Q: What surface of the target does this binder cover?

A: The target is the ascorbate-specific PTS system EIIA component from Mycoplasmatota. The minibinder, 64 residues long, lays two helices over a helical stretch that is polar at one end and largely hydrophobic in the middle, and over the neighboring loops.

Q: Here is the target sequence: MSVNLLTSLKENDSILINQTASNWQDAVKISCQPLLDKGLISTEYVHAIIQSTIENGPYYILAPFLAMPHAEAGKGVFGNGFSLVVFNKPFYFEADSRPVQILITLAATNSDIHTSVALPQIVAAFEDVANIEKIKNAQSKEEIISLLEKVDFSKYLET

And here is the starting binder: MDRASELALNFLESFLHDYLKSSSEDAEREMRTVWRNAKIALGEDPDEEATPESVRRLLRKYGV

Computed backbone of the complex, before any changes:
Amino acid sequence: MSVNLLTSLKENDSILINQTASNWQDAVKISCQPLLDKGLISTEYVHAIIQSTIENGPYYILAPFLAMPHAEAGKGVFGNGFSLVVFNKPFYFEADSRPVQILITLAATNSDIHTSVALPQIVAAFEDVANIEKIKNAQSKEEIISLLEKVDFSKYLET
Amino acid sequence: MDRASELALNFLESFLHDYLKSSSEDAEREMRTVWRNAKIALGEDPDEEATPESVRRLLRKYGV
Repeated sequence: MSVNLLTSLKENDSILINQTASNWQDAVKISCQPLLDKGLISTEYVHAIIQSTIENGPYYILAPFLAMPHAEAGKGVFGNGFSLVVFNKPFYFEADSRPVQILITLAATNSDIHTSVALPQIVAAFEDVANIEKIKNAQSKEEIISLLEKVDFSKYLET
Repeated sequence: MDRASELALNFLESFLHDYLKSSSEDAEREMRTVWRNAKIALGEDPDEEATPESVRRLLRKYGV
């Protein structure tokens, strides 16, 4: 497996809780910062996410409270990785009434990793609605790690 | 329909829209992969051909 979701979060120190965003653009920037700090993405990728959201709307809202910011694979992406960021209170994308409080940000160096490897792992992590609530209300990143340790990230990968 | 299938179908809807806007080889390949992911989650045939029409039909079948 070219990237594992939980391993990436741990190795990149990319789980943040109790974050405060002034708006959705700030929320996206906050969620990308751990990946920027590790050199997995450039500011080009961050701007691409924001621009795509402006042009197309927040097409990456996955469920109540949960969204997956991403842009075109490989542009401004130098390594595969994830961040998981929990905000203190829900925020909203412009002209959209769906609340978001968890951002799982995906960086993939190519389309195949993006769609064949990364997306199925996000499905495995969040198929249980209880996981969204537990992550949203987590008191520490260690609680989130312990929860994700129970996930079978290979469940929806093709063999 | 379970949660995994809901997530996978939401991805499929998004990638269909991307393909309809760009028609690029990358967008088509992404849509086909996400189609396969959705079919696997649903327990349906992942080797059925993915076209804009069959994708729309699948989305309608499941209320997306």

Which residues meet?

A: On the binder's first helix, Leu7, Phe11 and Phe15 cover a patch formed by target Leu62, Met68, Thr115, Leu119 and Val123. Its second helix runs past target Ser111, Thr115 and Ser116 toward Glu158. All structures and binding outcomes here are computational predictions, with no measurement behind them.

Q: What does the first round, p.Phe15Ile, do to the binder?

A: It is predicted to be strongly deleterious. Binder Phe15 rests against target Thr115 and Leu119, and with isoleucine the binder cannot be placed reliably. A shorter, branched side chain may fail to cover what the ring covers. The starting design remains the parent sequence, the one on which the next mutation is made.

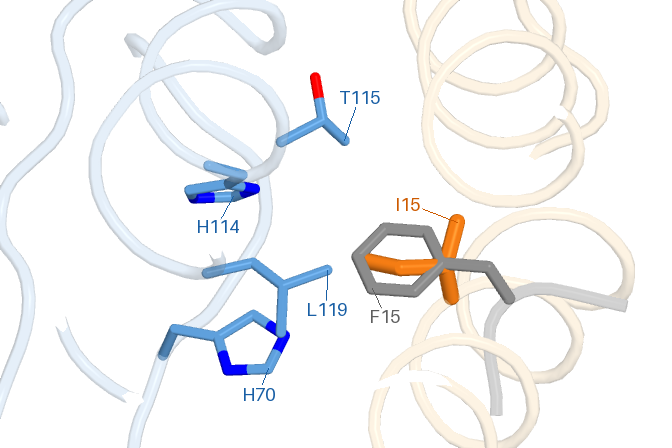
The p.Phe15Ile site, with the old side chain gray, the new one orange, and target His70, His114, Thr115 and Leu119 blue. Here and below, any dashes link polar atoms that lie close in one sampled model; the discussion ignores those that don't recur across predictions.

Q: How does p.Phe11Tyr fare?

A: Computed binding goes down sharply, and the mutation is dropped. Binder Phe11 sits among target Leu62, Met68, Leu119 and Val123. The tyrosine variant yields no dependable arrangement to inspect, but burying a hydroxyl among these nonpolar side chains would plausibly be costly.

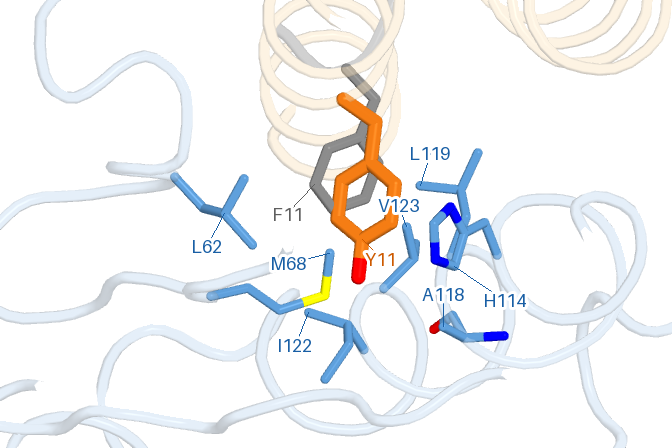
Binder p.Phe11Tyr amid target residues including Leu62, Met68, Leu119 and Val123.

Q: And p.Phe15Tyr?

A: This is predicted to be strongly beneficial. Tyrosine preserves the ring's contacts with target Thr115 and Leu119 and adds a hydrogen bond to target His114. The position borders polar residues, so a hydroxyl apparently finds a partner here. This variant becomes the parent sequence.

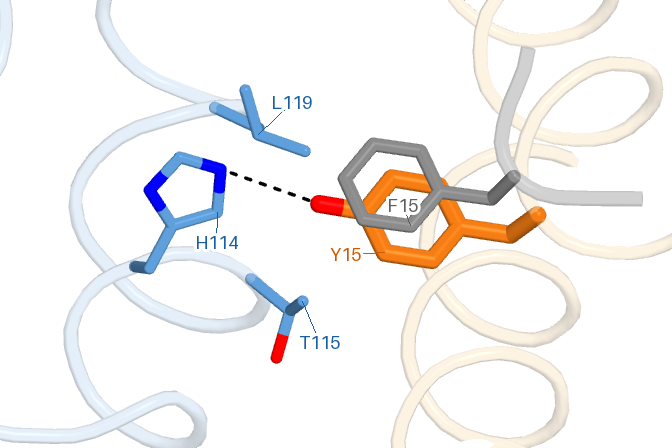
Binder p.Phe15Tyr beside target His114, Thr115 and Leu119.

Q: What about p.Ala41Ile, on the second helix?

A: It is predicted to be very harmful. Alanine touches target Tyr156, and isoleucine reaches target Val123 as well. However, binder Ile40 loses its own contact with Tyr156, and binder Asp26 comes near target Glu72, another negative charge. The extra bulk may shift how the helix sits, and Ala41 stays.

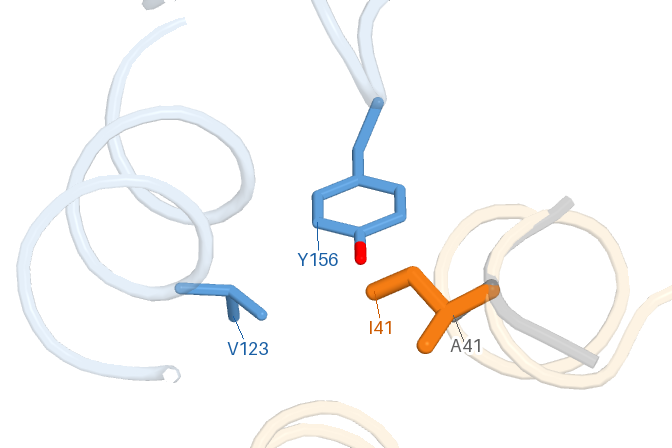
Binder p.Ala41Ile with target Val123 and Tyr156.

Q: What happens with p.His17Ile?

A: Computed binding falls steeply, so histidine is retained. His17, on the binder's first helix, has no consistent partner, whereas isoleucine meets target Asn56 and Tyr59. Binder Asn10 and Phe11 gain contacts too, but binder Ala4 leaves target Glu127, and binder Ile40 leaves target Tyr156 and Glu158. The new contacts seem to come at the expense of established ones.

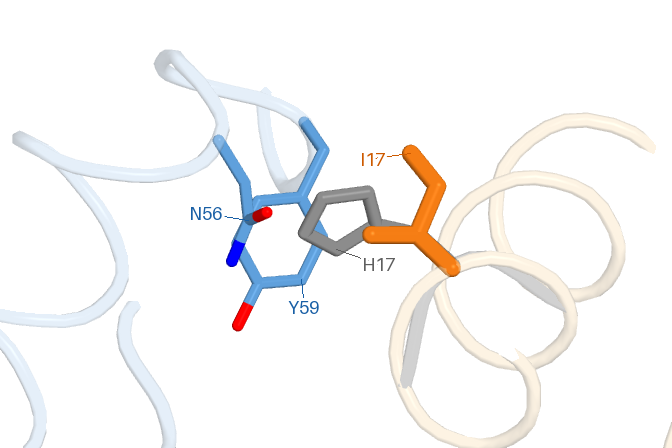
Binder p.His17Ile near target Asn56 and Tyr59, with the old binder superimposed on the new pose.

Q: How does p.Phe11Leu compare with the parent sequence?

A: It is predicted to be strongly deleterious and is not kept. Leucine still touches target Leu62, Met68 and Leu119 but misses Val123. Binder Tyr15 also shifts, leaving target Thr115 and gaining a hydrogen bond to target His70. The smaller side chain probably underfills the hydrophobic patch.

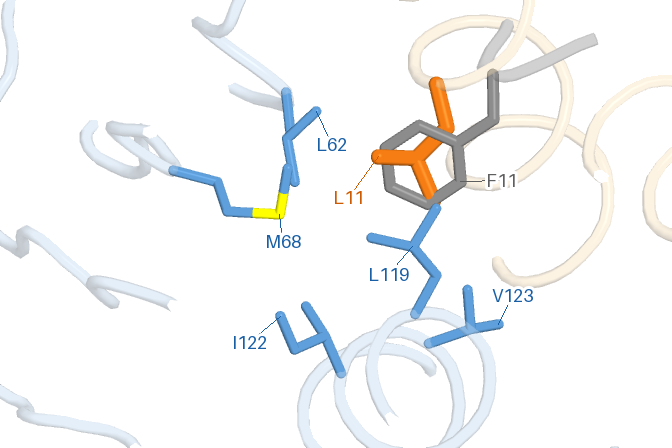
Binder p.Phe11Leu among target Leu62, Met68, Leu119, Ile122 and Val123.

Q: What comes of p.Ile40His?

A: Computed binding goes down by a large margin. Binder Ile40 lies against target Tyr156 and Glu158, while histidine makes no lasting contact, and neighboring binder Ala41 loses Tyr156 too. The more polar ring appears to loosen this end of the helix from the target loop. Ile40 stays.

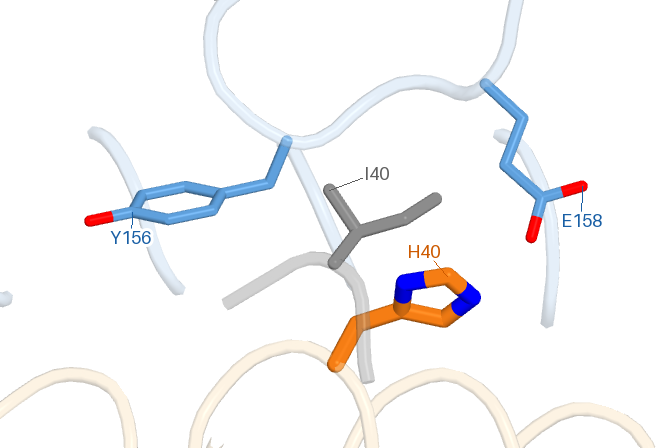
Binder p.Ile40His next to target Tyr156 and Glu158.

Q: And p.Tyr15Glu?

A: That is predicted to be severely harmful. Tyrosine hydrogen-bonds to target His114 and covers Thr115 and Leu119, but with glutamate no trustworthy complex emerges. Together with the isoleucine result, this suggests that the position depends on an aromatic ring, which a hydrogen-bonding group alone cannot replace. Tyr15 is retained.

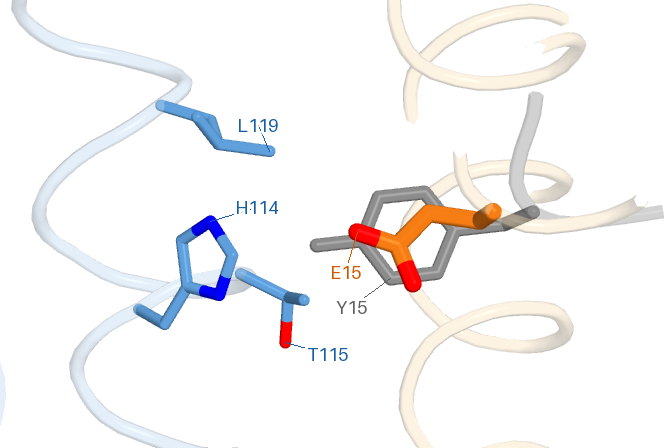
Binder p.Tyr15Glu with target His114, Thr115 and Leu119.

Q: What does p.Asn37Leu do?

A: Computed binding goes up. Binder Asn37 hydrogen-bonds to the backbone of target Thr115, and leucine trades that bond for contact with target Leu119 and Pro120. Elsewhere, binder Arg29 gains a salt bridge to target Asp112 and binder Arg36 settles against target Glu158, while binder Ala4 loses target Glu127. Covering nonpolar surface likely outweighs the lost bond. Leu37 joins Tyr15 in the parent sequence.

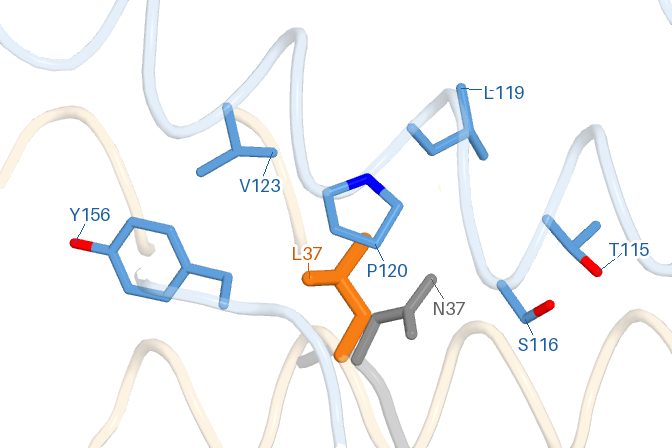
Binder p.Asn37Leu facing target residues including Thr115, Leu119 and Pro120.

Q: How about p.Arg3Gln?

A: It is predicted to be neutral. Near the start of the first helix, either side chain lies against target Glu127 and Val129. Glutamine adds a hydrogen bond to the backbone of target Phe126, which may do little more than replace a bond to water. The parent sequence keeps Arg3.

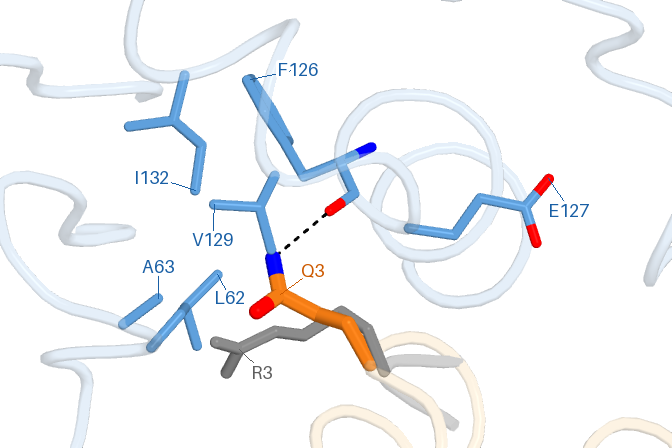
Binder p.Arg3Gln near target residues including Phe126, Glu127 and Val129.

Q: What is the outcome of p.Leu7Ile?

A: It is predicted to be deleterious, so Leu7 stays. Both isomers touch target Leu62, Val123 and Phe126, so the local contacts do not explain the drop. Some contacts appear elsewhere along the first helix, while binder Ala41 loses target Tyr156. Branching nearer the backbone may alter the fit or suit the helix less well.

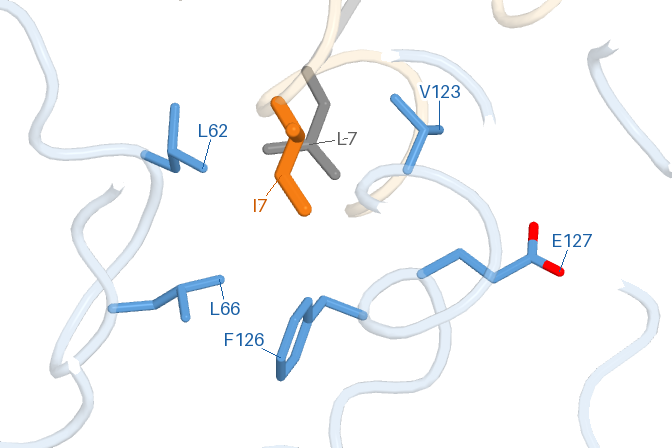
Binder p.Leu7Ile among target Leu62, Leu66, Val123, Phe126 and Glu127.

Q: What does p.Ala41Ile do now that Leu37 is present?

A: Computed binding again drops sharply, and alanine remains. Isoleucine touches only target Tyr156, as alanine does, and binder Arg36 no longer nestles against target Glu158. A large loss in both backgrounds suggests there is little room for a bulky, branched residue here.

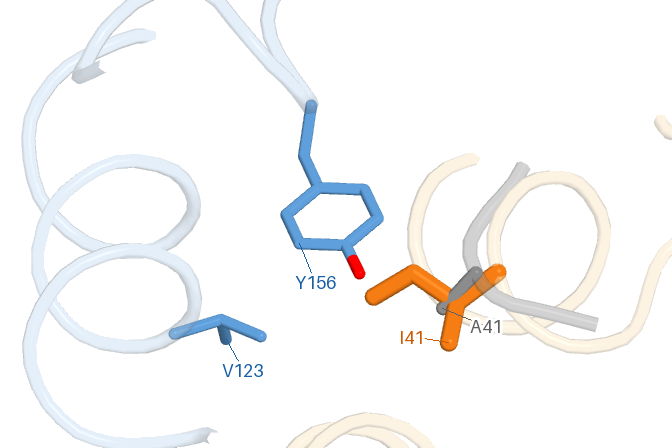
Binder p.Ala41Ile alongside target Val123 and Tyr156.

Q: And the round with p.Glu28Arg?

A: The mutation is predicted to be harmless, though it brings no gain and is not carried forward. Neither side chain at this second-helix position keeps in touch with the target, which probably explains why reversing the charge matters so little.

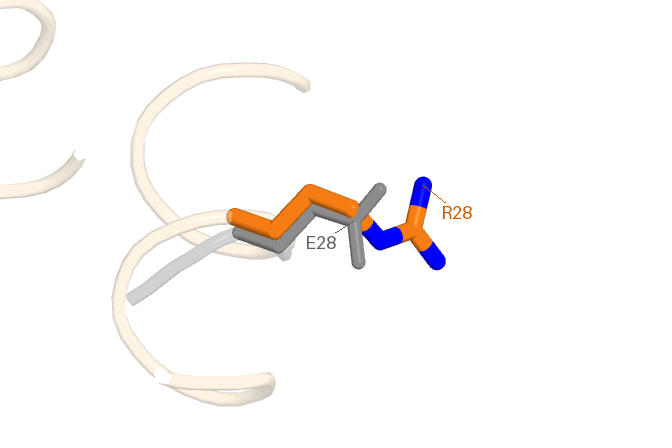
Binder p.Glu28Arg, with no target residue near enough to draw.

Q: How does p.His17Ile fare on the current parent sequence?

A: This time it is predicted to be neutral, and His17 stays. Neither residue engages the target consistently. The earlier loss came with isoleucine reaching target Asn56 and Tyr59 and other contacts rearranging, so that penalty may reflect a shifted binder more than a need for histidine.

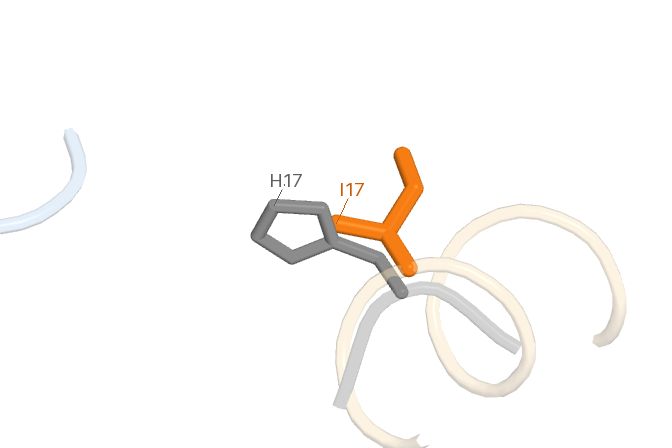
Binder p.His17Ile, with no target residue within drawing distance.

Q: And p.Phe11Leu in this background?

A: Computed binding goes down, less steeply than before. Leucine holds on to target Leu62 and Leu119 but gives up Met68 and Val123. A new hydrogen bond from binder Asn10 to the backbone of target Leu62 apparently cannot make up for the missing ring. Phe11 is retained.

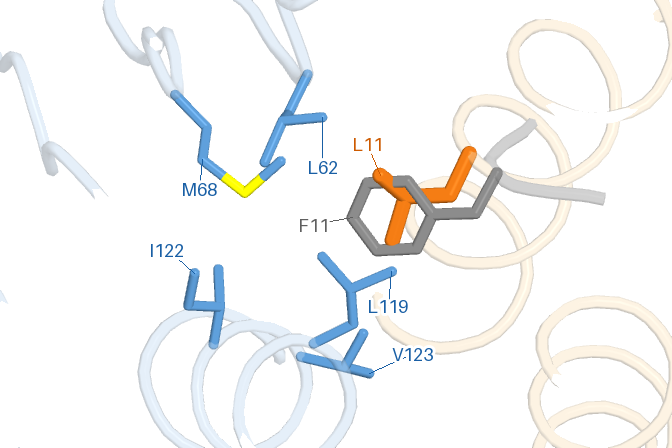
Binder p.Phe11Leu shown with target Leu62, Met68, Leu119, Ile122 and Val123.

Q: What about p.Lys21Val?

A: Computed binding is essentially unchanged. Binder Lys21, on the first helix, only grazes target Asn56, and valine has no regular partner, so there seems little to lose or gain. The parent sequence keeps lysine.

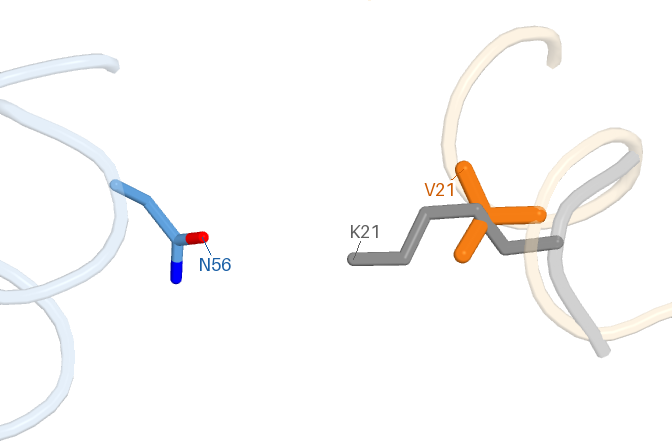
Binder p.Lys21Val near target Asn56.

Q: What happens with p.Ile40Arg?

A: It is predicted to be neutral, and Ile40 stays. Isoleucine leans on target Tyr156 and Glu158. Arginine keeps the Glu158 contact, adds a salt bridge to it and hydrogen-bonds to the backbone of Tyr156. Unlike histidine in the earlier background, it stays engaged with this loop, perhaps offsetting lost nonpolar contact with polar bonds.

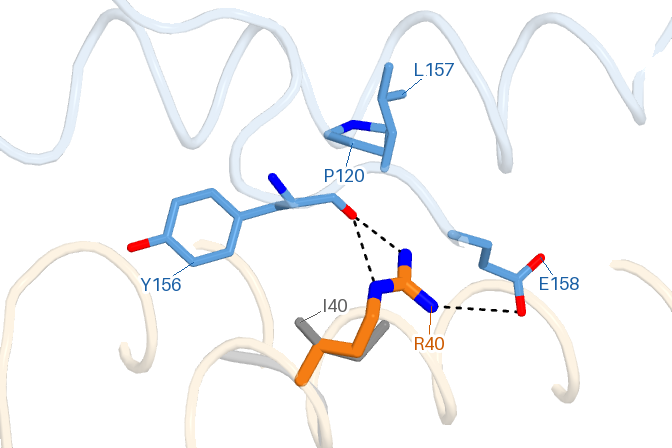
Binder p.Ile40Arg beside target Pro120, Tyr156, Leu157 and Glu158.

Q: Which design comes out best overall?

A: It is p.Phe15Tyr + p.Asn37Leu, whose predicted binding is far better than the starting binder's and whose interface is modelled with confidence.

Its sequence is: MDRASELALNFLESYLHDYLKSSSEDAEREMRTVWRLAKIALGEDPDEEATPESVRRLLRKYGV

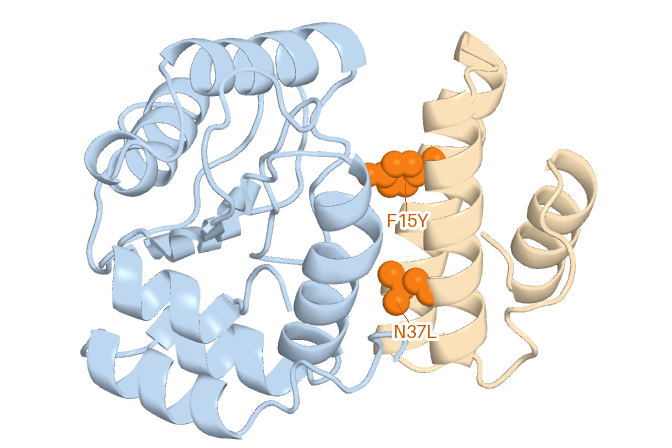
The whole final complex, with the target pale blue, the binder pale orange, and binder Tyr15 and Leu37 as orange spheres.

Q: So what does this target want from a binder?

A: The predictions favor a closely fitted hydrophobic center. Binder Leu7 and Phe11 cover target Leu62, Met68, Leu119, Val123 and Phe126, and leucine at binder position 37 extends that cover to target Pro120. At binder position 15 they favor an aromatic ring, preferably tyrosine, which can also hydrogen-bond to target His114.

Beside target Tyr156 and Glu158, they favor a small alanine at binder position 41 and a residue at 40 that stays against the loop, whether isoleucine or arginine. Binder Arg29 and Arg36 form modelled salt bridges to target Asp112 and Glu158, though no round tests their worth. Binder positions 3, 21 and 28 tolerate the mutations tried, while the result at 17 depends on the background.

The changes to avoid, by these predictions, are isoleucine at binder position 7 or 41, tyrosine or leucine at 11, loss of the ring at 15, and histidine at 40.